Interviewer: The target is acyl-coenzyme A thioesterase THEM4 from Echinimonadaceae: MLQIQHASSQEVCPSDIHPNCFACSTDNPIGLGLRFIPIAPRKVQATFYTRALFQGYSNRLHGGIISTLLDAAMTHCLFSQGVEALTAELKVRFLEPVELDKRVLLEAELISKRKGIYTLEAQITLEQKRLALATAKFLCPK

The starting nanobody, numbered sequentially, is: QVQLQESGGGLVQAGGSLRLSCAASGNTSSINFIGWYRQAPGKEREFVAAITRKGRTYYADSVKGRFTISRDNAKNTVYLQMNSLKPEDTAVYYCASGAGDYWGQGTQVTVSS

Predicted starting complex, target first:
Amino acid sequence: MLQIQHASSQEVCPSDIHPNCFACSTDNPIGLGLRFIPIAPRKVQATFYTRALFQGYSNRLHGGIISTLLDAAMTHCLFSQGVEALTAELKVRFLEPVELDKRVLLEAELISKRKGIYTLEAQITLEQKRLALATAKFLCPK
Amino acid sequence: QVQLQESGGGLVQAGGSLRLSCAASGNTSSINFIGWYRQAPGKEREFVAAITRKGRTYYADSVKGRFTISRDNAKNTVYLQMNSLKPEDTAVYYCASGAGDYWGQGTQVTVSS
């Protein structure tokens, strides 16, 4: 009884919170189309091609898109755990410019879980160089 | 604690089929995710397929369309149906919980040409 679901096995975090997710849903015509794979039990990975449509400053991926990629990675890491929770806090650190027309790697990992609070980390890398980082706390919706 | 036990490995000719089982015991209410991973000699362990408690499935590109993962919650068992097997599928196959705290001991799959 480590993750108590009193009335049903899944009532800690409701499912289907992201039915038309901008980042990953194929049903969203302007979506990012991300596909995450659980490369390890607590870790997911996806690739993303930084198209010019996502430009912020000249030749740079928009900071809002960077934040969305990081949040989506952590959200899907929880999905791989059978957990659907909402982002309660997102902290992003922009280390290097993310250039356009590159294939970047997105990774997220579940760091800890305590009484319905999930702490995750994510990063964006290009050829093993870290471009952006995030940490986040997720909570089950009421 | 949770224990995971793989079974169903063996020797099979290319084009053949095997079904792997991952039986969970112990505090199984804590298992939200079961994944299959494999390791061939001299290679890093790689993801194969996974299923969540809610039935969402994931597949590596190399096995999509050939392997099917399923779950029997009443038996606390996850199955990996492996069809159209290739010599490249030869590996030790492990099941693991989503938290990474629990791994099975592995079952050998050998696909001869």

Designer: Every structure and binding change here is a computer prediction, with nothing measured.

Interviewer: Is the Lys54His, Gly98Leu variant predicted to bind more tightly or more loosely than the starting baseline?

Designer: More loosely. In the baseline, Lys54 in CDR2 rests against target Ser15, and the Gly98 backbone in CDR3 hydrogen-bonds to target Gln81. The variant has no reliable pose, so I can't blame either mutation individually.

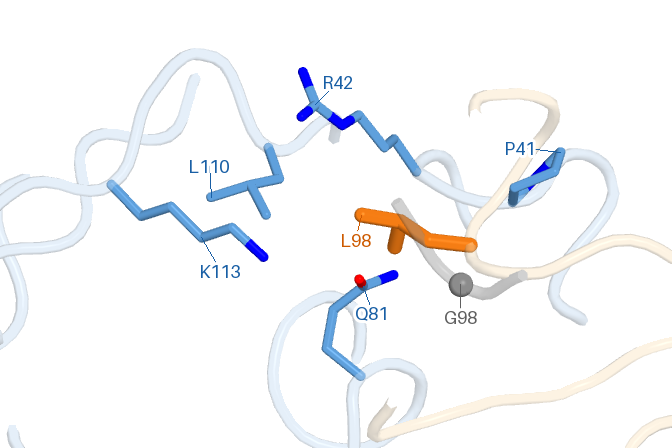
Gly98Leu is overlaid near target Pro41, Arg42 and Gln81, with old side chains gray, new ones orange and target residues blue. Each close-up shows one of several predicted models, with close polar atoms joined by dashes; the text follows the consensus of the predictions, so the two can differ.

Interviewer: Does Lys54Tyr alone give the target a stronger predicted partner?

Designer: No, an equivalent one, so the baseline stays. The ring trades target Ser15 for Glu11 and Gly82, and the binder's framework Tyr37 picks up target Ile39. Lysine's charge seems dispensable in this pose.

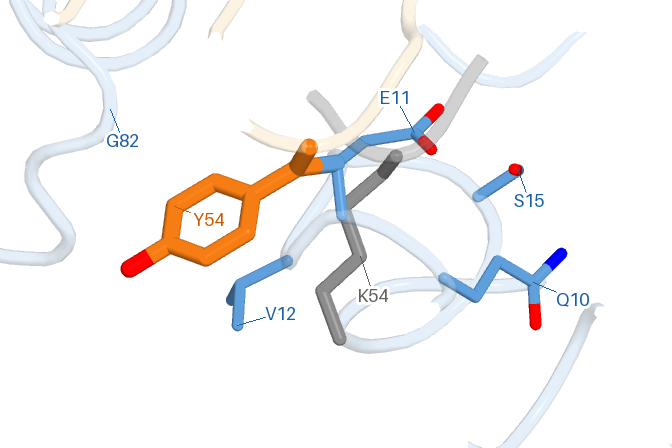
Lys54Tyr is shown with target Glu11, Ser15 and Gly82.

Interviewer: Evaluate Asn27Asp with Tyr58Asn: better, worse or equivalent?

Designer: Equivalent in the model, and neither is kept. Position 27 in CDR1 stays off the target. In CDR2, Asn58 retains tyrosine's contact with target Pro38 and hydrogen-bonds to the target's Phe36 backbone. The pose shifts, and binder Tyr59 and Asp61 engage target Arg35. These polar gains may offset losing the ring.

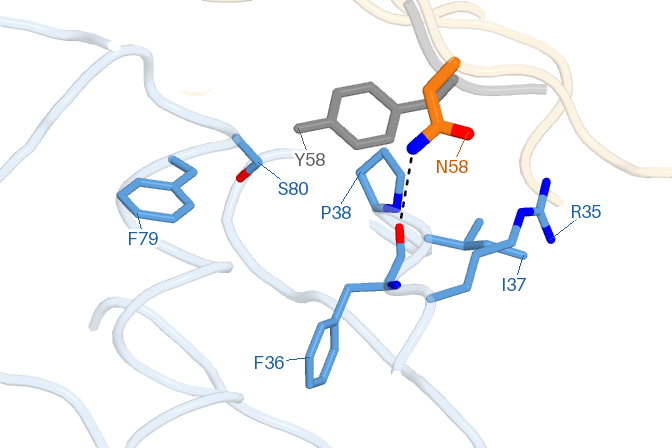
Tyr58Asn is shown with target Arg35, Phe36 and Pro38.

Interviewer: What happens to binding with Thr57Ile?

Designer: Predicted binding improves greatly, making this the new baseline. Neither side chain at this CDR2 position steadily touches the target, so the effect looks indirect. The binder resettles, its Tyr37 hydrogen-bonding to the target's Ala40 backbone and its framework Asp61 forming a salt bridge with target Arg35.

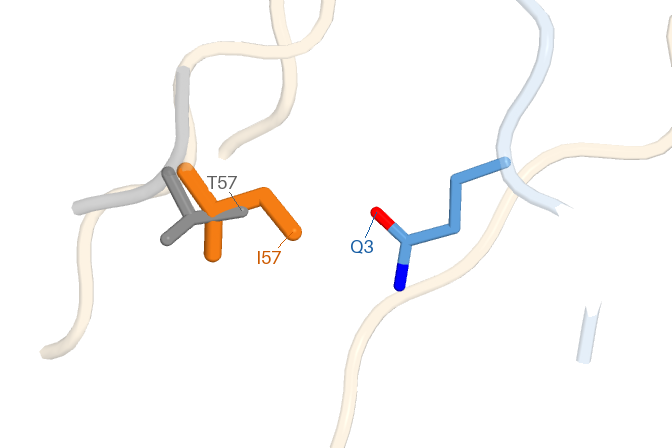
Thr57Ile is shown with target Gln3.

Interviewer: How would binding shift with Tyr58Ile?

Designer: It is predicted to weaken, so we keep tyrosine. That ring lies against target Pro38 and Ser80, while isoleucine reaches only Pro38. Binder Thr52 also loses target Ser80 as the pose moves. Isoleucine may lack both tyrosine's reach and asparagine's compensating hydrogen bond.

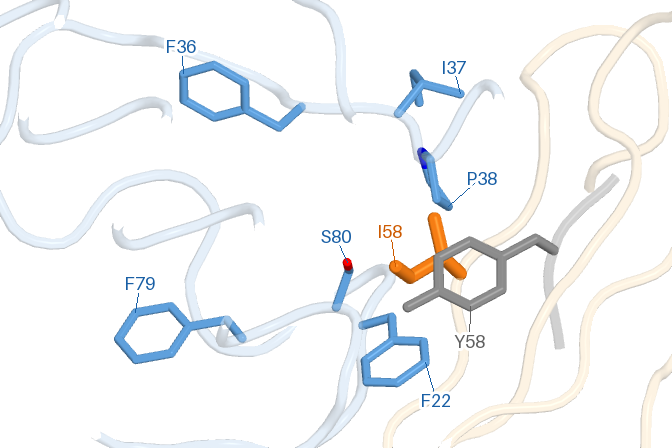
Tyr58Ile is shown with target Pro38, Phe79 and Ser80.

Interviewer: With Phe33Trp and Tyr58Asn, would the complex be more or less stable?

Designer: Far less stable in the prediction, with no dependable pose. Baseline Phe33, in CDR1, sits against target Pro38, Pro41 and Ser80. Tryptophan may be too bulky there, but Asn58 was tolerated only in an earlier background, so either could contribute.

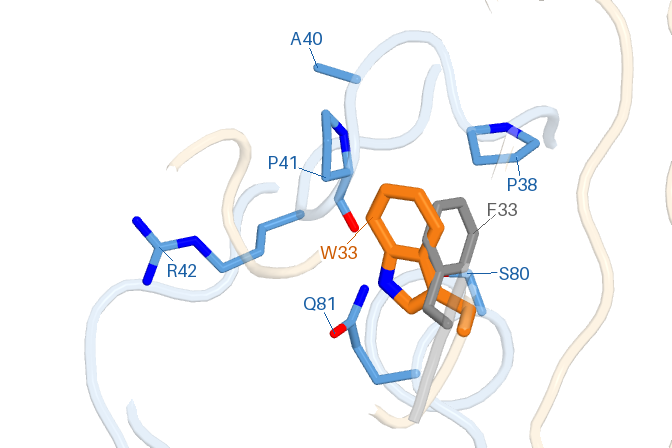
Phe33Trp is overlaid near target Pro38, Pro41 and Ser80.

Interviewer: Does Ser30Asp bind more tightly or more loosely than the baseline?

Designer: Neither; it is predicted to bind about as well and isn't kept. This CDR1 position makes no lasting target contact either way, leaving the new charge without a partner. The pose moves, and binder Tyr37 loses target Pro41 at no evident cost.

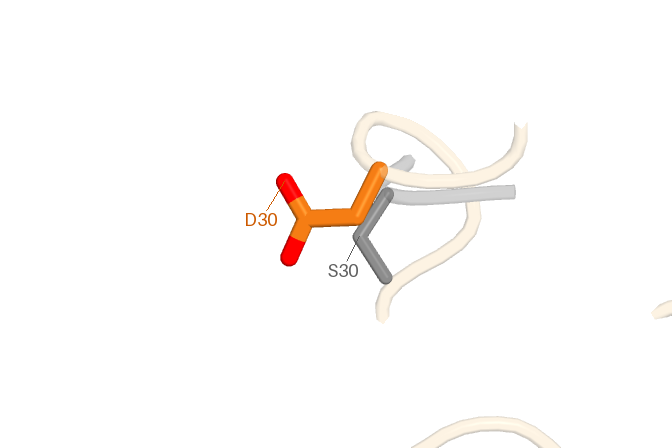
Ser30Asp is shown with no target residue close enough to draw.

Interviewer: Does Asn32Leu make a stronger partner?

Designer: No, a weaker one by prediction. Asn32 in CDR1 only grazes target Gln81, whereas leucine packs against it, as does binder Phe33 now. But the shifted binder loses its Asp61 salt bridge to target Arg35, so local packing may come at the expense of overall fit.

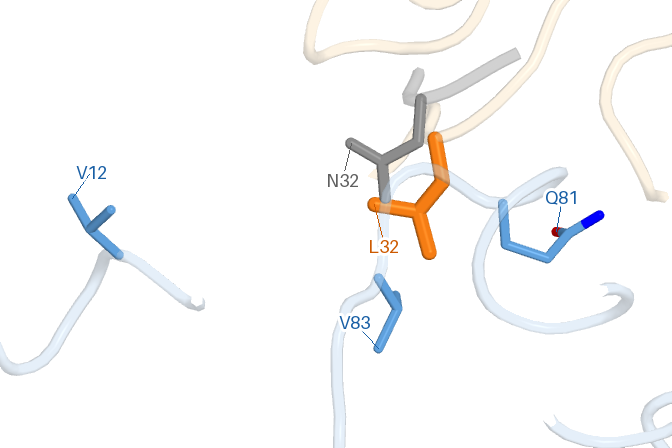
Asn32Leu is shown with target Val12, Gln81 and Val83.

Interviewer: Evaluate Asn32Leu together with Arg56Ile.

Designer: A worse predicted binder, leaving the baseline unchanged. Leu32 again meets target Gln81, while CDR2's Ile56 gives up arginine's packing against target Phe79. Leu32 was already unfavorable alone, so isoleucine's share is unclear.

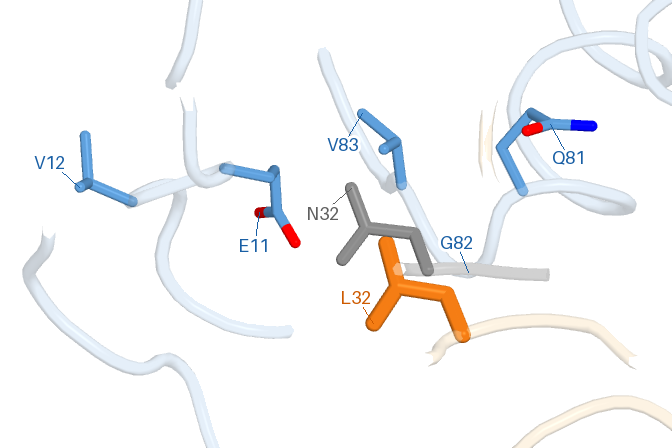
Asn32Leu is shown with target Glu11, Gln81 and Gly82.

Interviewer: What happens if we go with Gly98Asp and Ala99Phe?

Designer: Modelled binding improves, and both join the baseline. Ala99 in CDR3 had no steady contact. Phe99 nestles among target Arg42, Leu78, Gln81, Val83, Leu110 and Lys113, and its backbone hydrogen-bonds to Arg42 and Gln81. Asp98, like the glycine, touches the target only lightly. Covering that partly hydrophobic patch plausibly outweighs losses such as the binder's Asp61 salt bridge, though the mutations aren't separated here.

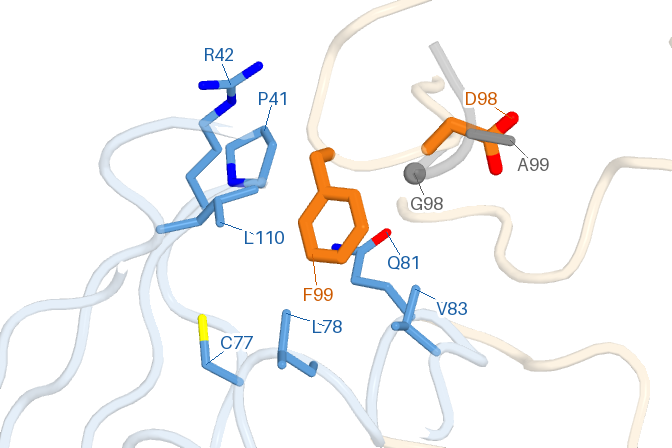
Ala99Phe and Gly98Asp are overlaid near target Arg42, Leu78, Val83 and Leu110.

Interviewer: How would binding shift with Asp98Glu and Asp101Thr?

Designer: It would likely weaken sharply, and the model finds no convincing pose. Asp101 in CDR3 forms salt bridges with target Arg42 and Lys113, which neutral threonine cannot. That is my suspect, although lengthening Asp98, beside target Gln81 and Lys113, could matter too.

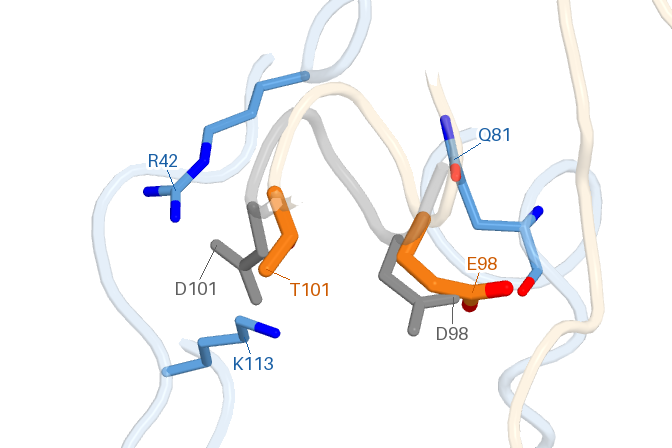
Asp98Glu and Asp101Thr are overlaid near target Arg42, Gln81 and Lys113.

Interviewer: Would Phe33Met, Gly55Arg and Asp101Ser make the complex more or less stable?

Designer: Much less stable, as computed, again without a trustworthy pose. The mutations replace a ring touching target Pro38 and Gln81, add charge at a noncontacting CDR2 position, and remove Asp101's acid. Both variants lacking that acid fare badly, suggesting it matters, but neither isolates it.

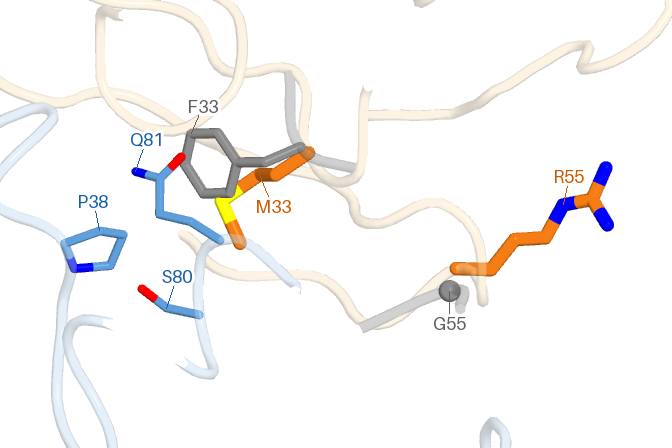
Phe33Met and Gly55Arg are overlaid near target Pro38, Ser80 and Gln81.

Interviewer: Does the Phe33Met, Ile34Val, Gly55Pro variant bind more tightly or more loosely?

Designer: More tightly in the prediction, and all three enter the baseline. Met33 keeps target Gln81 but releases Pro38, while positions 34 and 55 stay out of contact. In the shifted pose, binder Arg56 pairs with target Glu84, and binder Asp61 regains target Arg35, though binder Tyr37 and Tyr58 lose hydrogen bonds. Proline might stiffen CDR2 helpfully, but the credit belongs to the group.

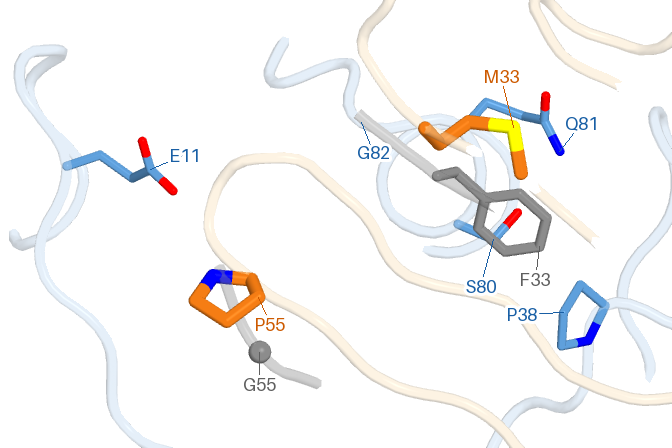
Phe33Met and Gly55Pro are shown with target Pro38, Gln81 and Gly82.

Interviewer: Do Arg53Lys and Tyr58Leu give a stronger partner?

Designer: No, a weaker predicted one, so neither stays. Position 53 in CDR2 remains off the target. Leu58 holds target Ser80 but loses Pro38, and the binder's framework Phe47 slips off target Ile37 and Ile39. Like isoleucine, leucine seems unable to span what tyrosine does.

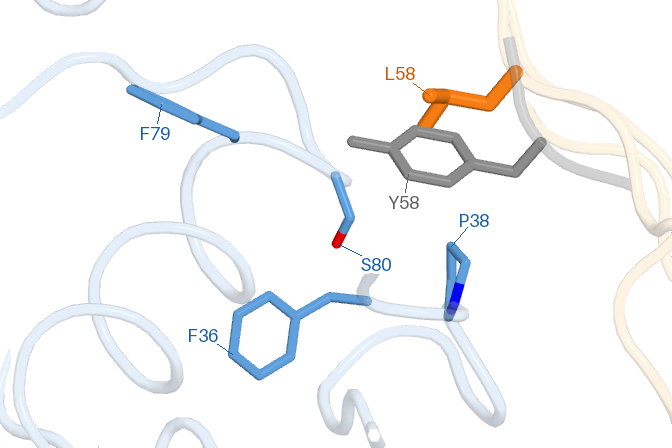
Tyr58Leu is shown with target Pro38, Phe79 and Ser80.

Interviewer: Evaluate Lys54Arg with Arg56Ile.

Designer: A worse binder, the model says. Baseline Lys54 and Arg56 both form salt bridges with target Glu84. Arg54 preserves its bridge, but Ile56 only packs against target Pro14 and Phe79. Binder Asp61 also loses target Arg35. The added packing probably doesn't repay the lost charge pairs.

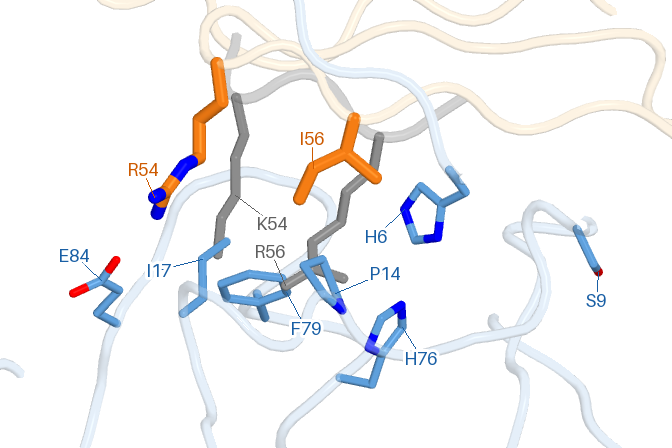
Lys54Arg and Arg56Ile are shown with target Pro14, Ile17, Phe79 and Glu84.

Interviewer: What happens with Asn32Phe and Gly100Leu?

Designer: Predicted binding gets much weaker. Phe32 extends asparagine's contact with target Gly82 to Ser80 and Gln81. In CDR3, Gly100 skims target Pro41 and Gln81, while leucine merely brushes Arg42. The binder shifts, and its Arg56 loses target Glu84. Either bulky replacement could be displacing it.

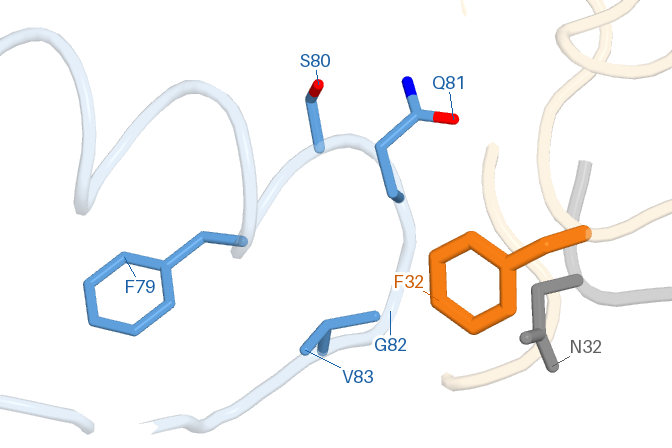
Asn32Phe is shown with target Ser80, Gln81 and Gly82.

Interviewer: How would binding shift with Met33Phe and Phe99Leu?

Designer: It is expected to weaken greatly. Phe33 trades target Gln81 for Pro38, Pro41 and Ser80. Leu99 hardly touches target Arg42, forfeiting phenylalanine's backbone hydrogen bonds and broad packing, which by now includes target Tyr118. Since Phe33 worked alongside Phe99 earlier, I suspect mainly the leucine.

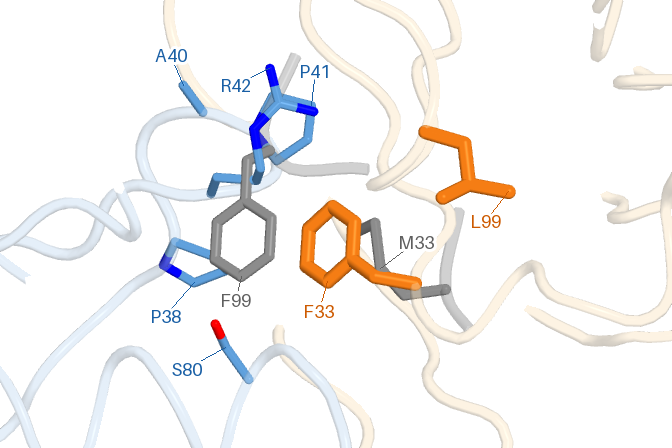
Phe99Leu and Met33Phe are overlaid near target Pro38, Pro41 and Arg42.

Interviewer: With Gly100Leu alone, is the complex more or less stable?

Designer: Far less stable in the model. Leucine loses glycine's light contacts, and the shift breaks the salt bridge between binder Asp98 and target Lys113. Glycine's small size or backbone freedom may let CDR3 seat properly. This mutation could also account for much of the loss seen with Asn32Phe.

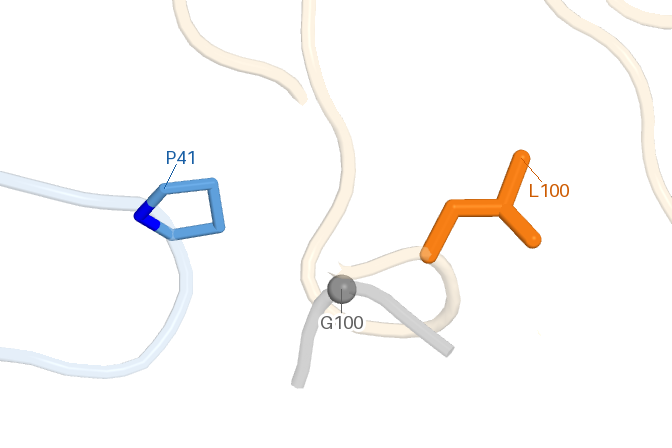
Gly100Leu is shown with target Pro41.

Interviewer: Which design is best overall?

Designer: The baseline carrying Phe33Met, Ile34Val, Gly55Pro, Thr57Ile, Gly98Asp and Ala99Phe. It has a confidently modelled interface and is predicted to bind far better than the start: QVQLQESGGGLVQAGGSLRLSCAASGNTSSINMVGWYRQAPGKEREFVAAITRKPRIYYADSVKGRFTISRDNAKNTVYLQMNSLKPEDTAVYYCASDFGDYWGQGTQVTVSS

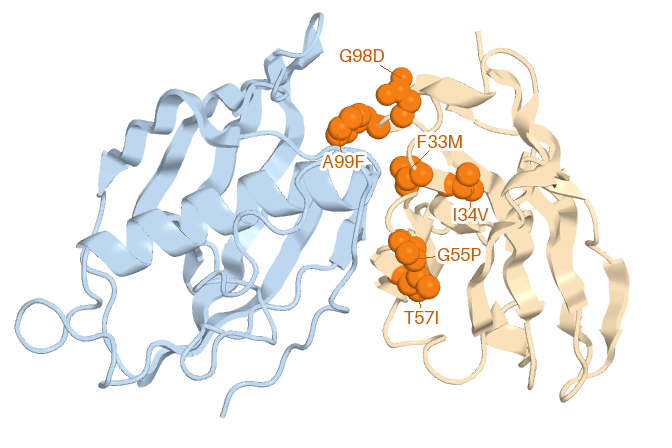
The final complex shows the target in pale blue, the binder in pale orange and the changed side chains as orange spheres.

Interviewer: What does this target want from a binder?

Designer: The predictions favor an aromatic ring at binder position 99, against target Leu78, Val83, Leu110 and Tyr118, with glycine at 100. They favor acids at binder positions 98 and 101 facing the target's basic Lys113 and Arg42 patch, and at 61 facing target Arg35. Basic side chains at binder positions 54 and 56 complement target Glu84.

Binder Tyr37, Phe47 and Trp103 cover the target's Ile37 to Pro41 stretch, while binder Tyr58 spans target Pro38 and Ser80. The binder's Ile57 seems to help indirectly, and its Met33, Val34 and Pro55 are favored as a set.

The predictions argue against leucine at binder positions 32 and 100 and isoleucine at 58. Less certainly, because other mutations came along, they discourage tryptophan at 33, leucine at 58 or 99, and removing the charge at 56 or 101.